User: The target is a DUF5615 domain-containing protein from the Bacteroidota/Chlorobiota group, possibly just one domain of it, and the binder is an antibody Fv.

Target sequence: MRILLDECVTKRLKSALEGLEVLTVAEMKWNGVKNGKLLALCEENSFDILLTIDKNIVNQQNIEKFNISIVVFNSSSSKLEELEVFIPAFKANLNHFEKRIAYVIDKQDIQKKI

Starting Fv: VH: QVQLQESGPGLVKPSETLSLTCTVSGFQVTDSESHWVRQAPGKGLEWLGVIEPRGLTEYNTPFTSRLTISVDTSKNQFSLKLSSVTAADTAVYYCAREDEFVVEHWGQGTLVTVSS VL: EIVLTQSPDFQSVTPKEKVTITCRASQSVKNYLHWYQQKPDQSPKLLIKHASQSVSGIPSRFSGSGSGTDFTLTINSLEAEDAATYYCQQLKSYPSTFGQGTKLEIK

A model of the two together, with the target as the first chain:
């Protein structure tokens, strides 16, 4: 399971995702890449999940074109303590995120967005 | 080889702005988190703040109103500005690079004295 | 804010002795706890990373243990050159914090 943290997500979140292969946009050298190209890069590099707090990605892109799951934490903040509240629901559903689909997690609730 | 070096004025007058630059080599400032840490004479280490590759800054609570950390990617540098300084801001200032959640690489430090 | 409390604040030690320094976190930092040595007029030097991981170029007499909230740095056979101040640091979350330091002196 390869997870990419979008640029808007603090690397600190890796501390809550131990045991998973988690990479950042910076580690991949993809700083500043726009969402459409980012999704293509994720697919080309065999990422399973793009994790973000950018809610606009659901509306700006034809997500079904890309063989990746998009998971959005419905948070106004990228601080670790605020993102950690989403982790239990995210972990409980790791094996249920379908490719070409975006999901919005609102603390403990998950909404499928197409 | 990763290297960091602090530069800036060693003497700053009270109420003015302390300004330091860290020049790095062996990595790009956009590759990892860049930290500032200080140490007042005879005291312990005090974390000041960080700038992440994505441009996010986080500052230690006492400094949120006075501290700015910024990056210049074209010069491979990051900088610290601390406004409204007092004698309590006299310290050795270190720039440092984080690797894998560890502040592993440190500059040599530069003493900044706040005095009239 | 995660407070790190070191013990002892000071210790005067005889060469060849085993030295133990502790660091207690006010809440779990998992293994994101690191140990540094600092000699006068020098930058901090990383000794142990991620609670117990060795660092290239550091003598094997230095070891670290613990996880969560309770951590220990051990110097198995103290040498005179180990006279220094030792700090723990957590970098699990912001603000990052250091312990108050432990100064070791040679008898």
């Amino acid at each position: 399971m390869r997870i990419l943290l979008d640029e808007c997500v603090t690397k600190r979140l890796k501390s809550a995702l131990e045991g998973l292969e988690v990479l950042t946009v910076a580690e991949m050298k993809w700083n500043g890449v726009k969402n459409g190209k980012l999704l293509a890069l994720c697919e080309e590099n065999s990422f399973d999940i793009l994790l973000t707090i950018d809610k606009n990605i659901v509306n700006q892109q034809n997500i079904e074109k890309f063989n990746i799951s998009i998971v959005v934490f419905n948070s106004s903040s990228s601080k670790l303590e605020e993102l950690e509240v989403f982790i239990p629901a995210f972990k409980a559903n790791l094996n249920h995120f379908e490719k070409r689909i975006a999901y919005v997690i609102d603390k403990q609730d998950i909404q499928k967005k197409i | 080889q990763v290297q960091l070096q602090e530069s800036g004025p060693g003497l700053v007058k009270p109420s003015e702005t302390l300004s330091l630059t860290c020049t790095v080599s062996g990595f790009q400032v956009t590759d990892s988190e860049s930290h500032w840490v200080r140490q007042a004479p005879g005291k312990g280490l005090e974390w000041l703040g960080v700038i992440e590759p994505r441009g996010l800054t986080e500052y230690n609570t006492p400094f949120t109103s006075r501290l700015t950390i910024s990056v210049d990617t074209s010069k491979n540098q990051f900088s610290l500005k601390l406004s409204s300084v007092t004698a309590a801001d006299t310290a050795v200032y270190y720039c440092a690079r984080e690797d894998e959640f560890v502040v592993e690489h440190w500059g040599q430090g530069t003493l900044v004295t706040v005095s009239s | 804010e995660i407070v790190l409390t070191q013990s002892p604040d000071f210790q005067s030690v005889t060469p060849k002795e085993k030295v133990t320094i502790t660091c207690r976190a006010s809440q779990s930092v998992k293994n994101y706890l690191h140990w540094y040595q600092q000699k006068p007029d020098q930058s901090p030097k990383l000794l142990i990373k991620h609670a117990s991981q060795s660092v290239s170029g550091i003598p094997s007499r230095f070891s670290g243990s613990g996880s969560g909230t309770d951590f220990t740095l051990t110097i198995n056979s103290l040498e005179a050159e180990d006279a220094a101040t030792y700090y723990c640091q957590q970098l699990k979350s912001y603000p990052s914090t250091f312990g108050q330091g432990t100064k070791l002196e040679i008898k």

What does the site look like?

Model: It is mostly helical and rich in charged side chains. Target helices supply K11, R12, K14, S15, A16, A26, E27, L80, E81 and E84, and loops add E7, C8, T10, E18, K29, N31 and S78. Numbering runs sequentially along each chain, without an antibody scheme. All structures and binding effects here are inferred by computation, not measured.

User: The first round is VH D31T + F101Y. How does it compare with the start?

Model: It is expected to be a much weaker binder. In the starting design, VH D31 in CDR-H1 forms a salt bridge with target K29, and VH F101 in CDR-H3 lies against target K11, R12 and K14. The variant cannot be placed reliably on the target, so its contacts are unknown. Threonine lacks the charge for that bridge, and tyrosine adds a hydroxyl that needs room and a partner. Either could be responsible. The starting design remains the current lead.

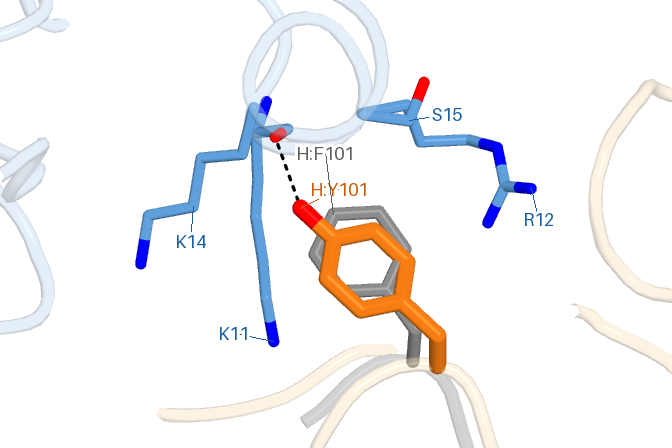
VH F101Y, with the old side chain in gray, the new one in orange, and target K11, R12, K14 and S15 in blue. The close-ups each come from a single predicted structure, whose polar contacts are dashed; the description keeps to bonds found in a majority of the models.

User: What about VH P53L, in CDR-H2?

Model: The prediction is a far weaker binder. VH P53 rests against target A26, while the leucine variant has no dependable bound arrangement. Proline is compact and restricts the backbone, so leucine may crowd this spot or let the loop change shape.

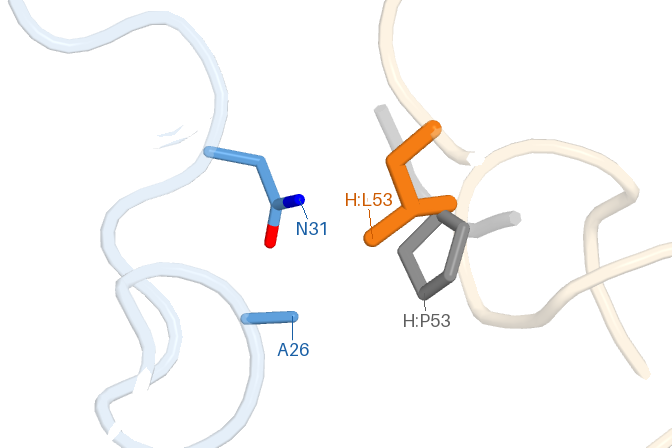
VH P53L beside target A26 and N31.

User: And its neighbor, with VH E52T?

Model: This too is expected to bind much more weakly than the current lead. VH E52 hydrogen-bonds to target T10, and the variant's placement is too uncertain to say what threonine does. Its short side chain, branched close to the backbone, may fit poorly in this version of CDR-H2, but the result does not show that the hydrogen bond itself is essential.

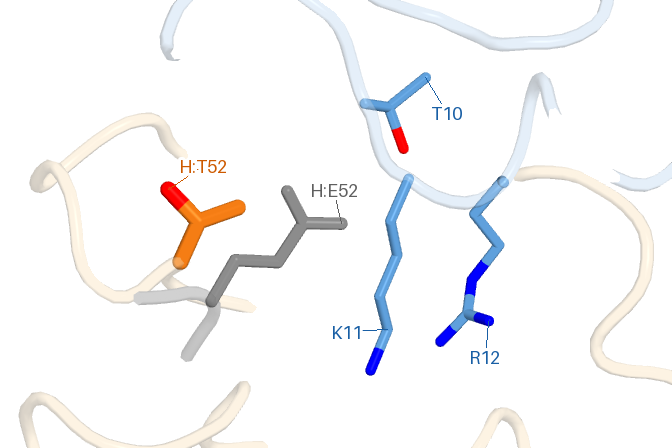
VH E52T with target T10, K11 and R12.

User: How does VH E98D + VL Y94Q fare?

Model: A much weaker binder is expected. VH E98 in CDR-H3 forms salt bridges with target K11 and R12, and VL Y94 in CDR-L3 both leans on that arginine and hydrogen-bonds to it. No trustworthy complex emerges for the variant. Aspartate keeps the charge with less reach, and glutamine offers no aromatic face, so both could loosen the hold on target R12. Their shares cannot be separated.

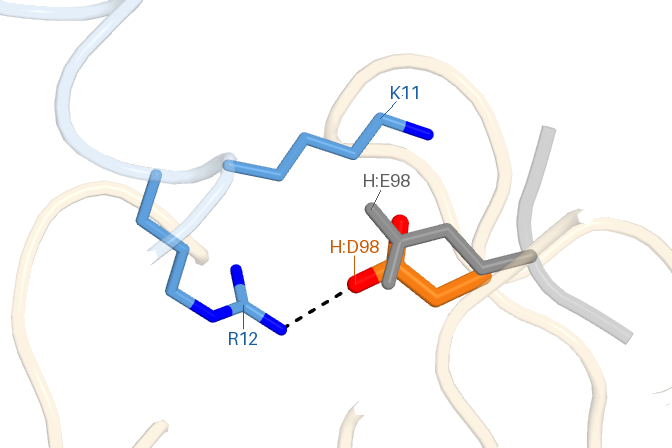
VH E98D near target K11 and R12.

User: What does VH D99E do, in CDR-H3?

Model: It is expected to make a stronger binder, and the variant becomes the current lead. Neither the aspartate nor the glutamate keeps a lasting contact with the target, so the contacts do not explain the gain. The same charge on a longer side chain might suit the loop better.

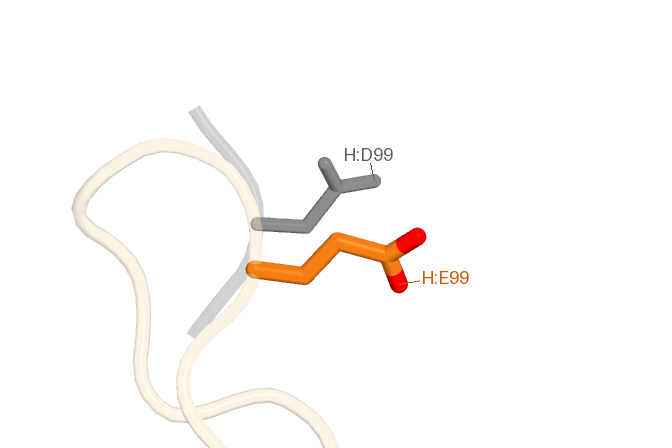
VH D99E, with no target residue close enough to be drawn.

User: With that carried forward, what comes of VH R54S + F101L?

Model: The pair is expected to be a weaker binder, so it is not kept. In the current lead, VH R54 in CDR-H2 sits against target E7 and C8, which serine only grazes. Leucine at VH 101 still meets target K11 and R12 but no longer K14. It may cover these long side chains less well than a flat ring, though the round does not isolate either replacement.

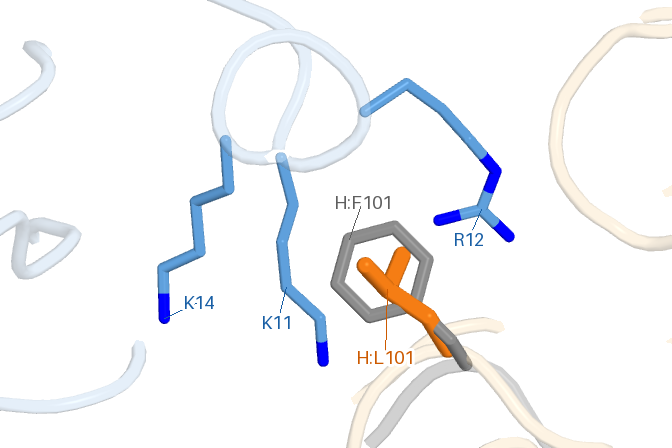
VH F101L among target K11, R12 and K14.

User: What about VH Q28S + R54S?

Model: This variant is expected to be a much stronger binder and takes over as the current lead. VH 28, in CDR-H1, has no persistent target contact as glutamine or serine. VH S54 touches target E7, where arginine touches C8 as well, and VH E58 loses its packing against target K79.

These contacts do not account for such a gain. Removing a bulky, positive arginine might help near a basic patch, but VH Q28S could also contribute. Since VH R54S appears in this round and the previous one, suspicion for that earlier loss leans toward VH F101L.

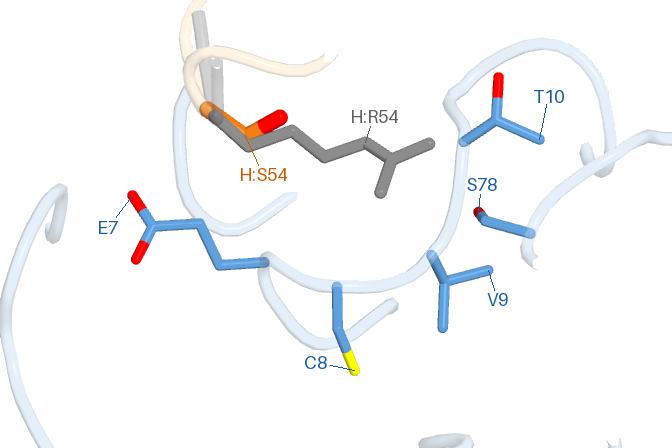
VH R54S with target E7, C8, V9, T10 and S78.

User: How does VL K30D, in CDR-L1, compare with that design?

Model: It is predicted to be a far weaker binder. VL K30 donates a hydrogen bond to the backbone of target S15, whereas aspartate only brushes that residue. The salt bridge between VL K92 and target E84 also disappears. Aspartate is short and cannot donate the same bond, and its charge may be unwelcome near target E18.

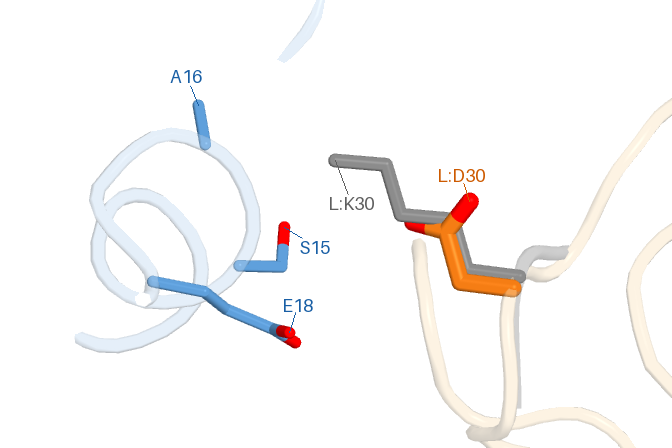
VL K30D alongside target S15, A16 and E18.

User: What happens with VH E33K + F101H?

Model: Expected binding is much weaker than for the current lead. VH E33 in CDR-H1 lies along target K11 and forms a salt bridge with it, while VH F101 covers target K11, R12 and K14. The variant has no reliable placement. Lysine would set one positive charge against another, and histidine is smaller and more polar than phenylalanine, so both are plausible causes.

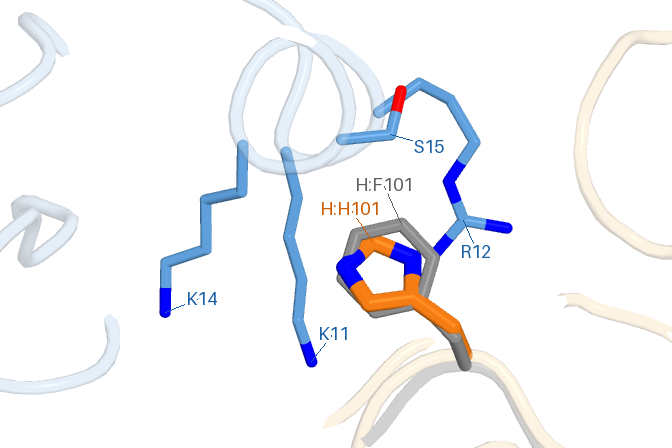
VH F101H, with the variant laid onto the earlier design's pose, beside target K11, R12, K14 and S15.

User: And VH F101D by itself?

Model: That is expected to be a much weaker binder. Aspartate trades the ring's packing against target K11, R12 and K14 for salt bridges with K11 and R12. Elsewhere, VL L91 gains contact with target R12, VH E100 is no longer close to the like-charged target E27, and VL Y32 stops resting on target E18.

The new bridges look attractive, but lysine and arginine also have long hydrocarbon stems. Covering those with a ring is probably worth more here than extra charge pairs, especially as VH E33 and E98 already supply acidic partners.

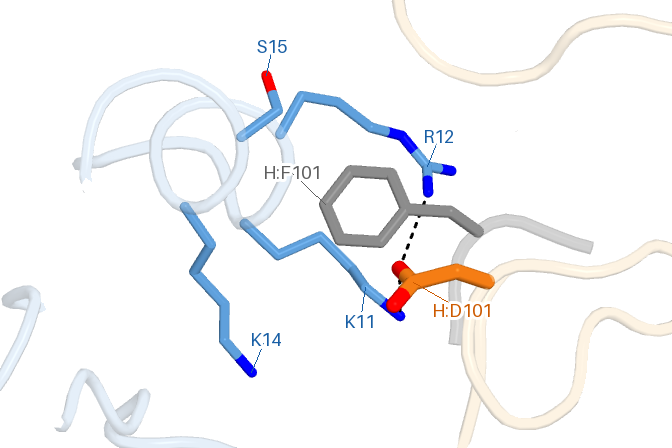
VH F101D with target K11, R12, K14 and S15.

User: What is the outcome for VH L56N + F101Q?

Model: Again, a far weaker binder is expected. VH L56 in CDR-H2 makes only glancing contact with target S78, while VH F101 lies across the target's basic patch. The variant's contacts cannot be assigned with confidence. Both replacements turn a hydrophobic side chain into an amide. Loss of the ring seems the likelier cause, though VH L56N may share the blame.

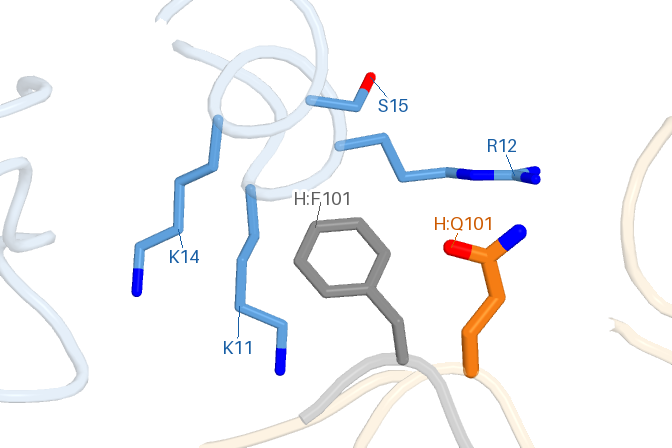
VH F101Q near target K11, R12, K14 and S15.

User: How about VH E58S + V103L?

Model: Together they are expected to give a stronger binder, and both pass into the current lead. VH E58 in CDR-H2 only skims target K79 by this stage, and serine makes no stable contact. VH 103 in CDR-H3 makes none as either valine or leucine. The contacts leave the gain unexplained, and an indirect effect on loop shape could come from either replacement.

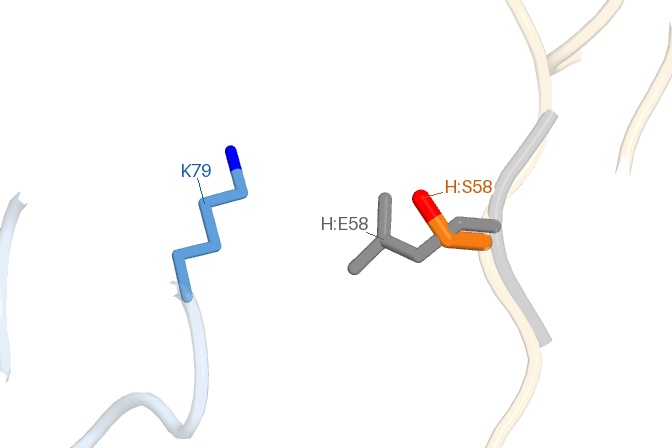
VH E58S beside target K79.

User: What does VH F101E do on that background?

Model: It gives what is expected to be a much weaker binder. In place of the ring's contacts with target K11, R12 and K14, there is no convincing bound arrangement. Glutamate reaches farther than aspartate and still fares badly, which supports the idea that this position needs nonpolar surface more than opposite charge.

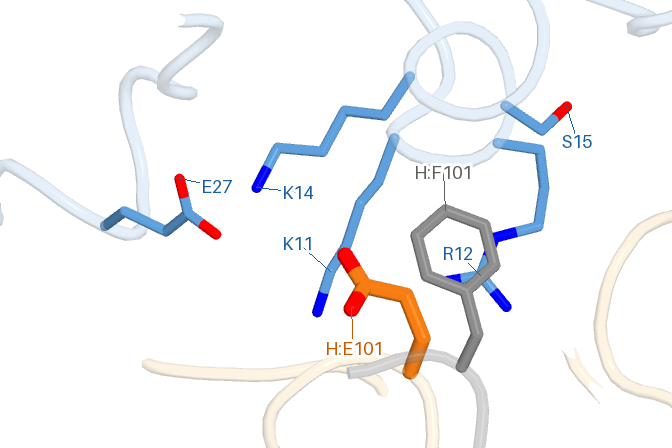
VH F101E with target K11, R12, K14, S15 and E27.

User: And VH E52S?

Model: Binding is expected to be about the same, so the current lead keeps its glutamate. VH E52 touches and hydrogen-bonds to target T10, while serine has no regular target contact. However, VH S54 gains a hydrogen bond to the backbone of target E7, VH L56 settles against target C8, and VL K30 forms a salt bridge with target E18. These may offset the loss.

The bond to target T10 therefore looks dispensable here. The contrast with VH E52T could reflect threonine's branching or the replacements adopted since that round.

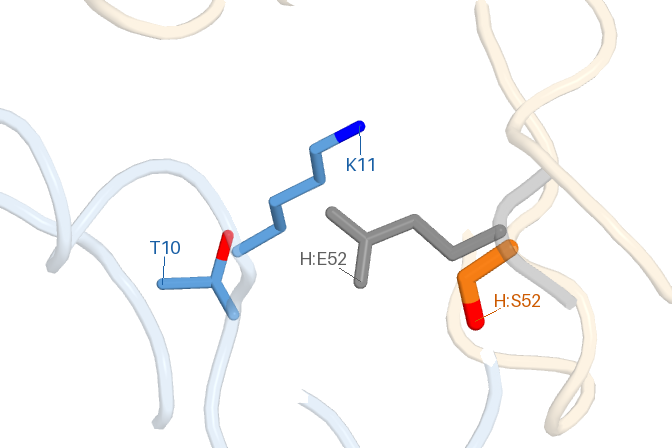
VH E52S next to target T10 and K11.

User: What about VL Y32R, in CDR-L1?

Model: The expectation is a far weaker binder. VL Y32 lies against target S15 and E18 and hydrogen-bonds to E18. Arginine makes only a hydrogen bond to target S15, with no salt bridge to E18 despite the opposite charges. A flexible, charged side chain apparently cannot stand in for the ring and its hydroxyl.

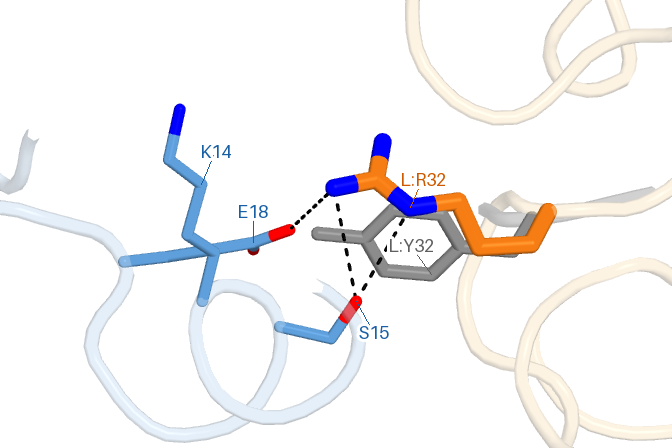
VL Y32R with target K14, S15 and E18.

User: Which design ranks highest overall?

Model: The one carrying VH Q28S + R54S + E58S + D99E + V103L, with VL unchanged. It is expected to be a much stronger binder than the start, and its interface is predicted with confidence.

Its sequence: VH: QVQLQESGPGLVKPSETLSLTCTVSGFSVTDSESHWVRQAPGKGLEWLGVIEPSGLTSYNTPFTSRLTISVDTSKNQFSLKLSSVTAADTAVYYCAREEEFVLEHWGQGTLVTVSS VL: EIVLTQSPDFQSVTPKEKVTITCRASQSVKNYLHWYQQKPDQSPKLLIKHASQSVSGIPSRFSGSGSGTDFTLTINSLEAEDAATYYCQQLKSYPSTFGQGTKLEIK

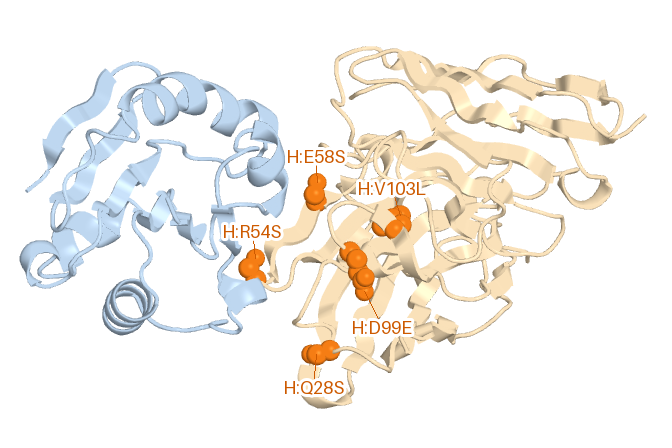
The whole final complex, with the target in pale blue, the binder in pale orange, and side chains that differ from the start as orange spheres.

User: So what does this target want from a binder?

Model: The predictions favor meeting target K11, R12 and K14 with both charge and nonpolar cover. Glutamates at VH 33 and 98 provide the salt bridges, phenylalanine at VH 101 lies across the patch, and tyrosine at VL 94 holds target R12. Of these, only VH 101 is tested alone.

Around that center, they favor proline at VH 53 against target A26, lysine at VL 30 reaching the backbone of target S15, and tyrosine at VL 32 over target S15 and E18. The modelled interface also pairs VH D31 with target K29, VL K92 with target E84, and VL S93 with target E81. VH 52 accepts glutamate or serine in the final background. Serines at VH 28, 54 and 58, glutamate at VH 99 and leucine at VH 103 accompany stronger predicted binding, although they contact the target little or not at all.

The predictions argue against acidic side chains at VH 101, and no variant lacking that phenylalanine keeps pace. They also disfavor leucine at VH 53, aspartate at VL 30, arginine at VL 32 and, at least in the starting design, threonine at VH 52. Above all, they favor keeping a well-seated aromatic ring over exchanging it for a charge that merely looks complementary.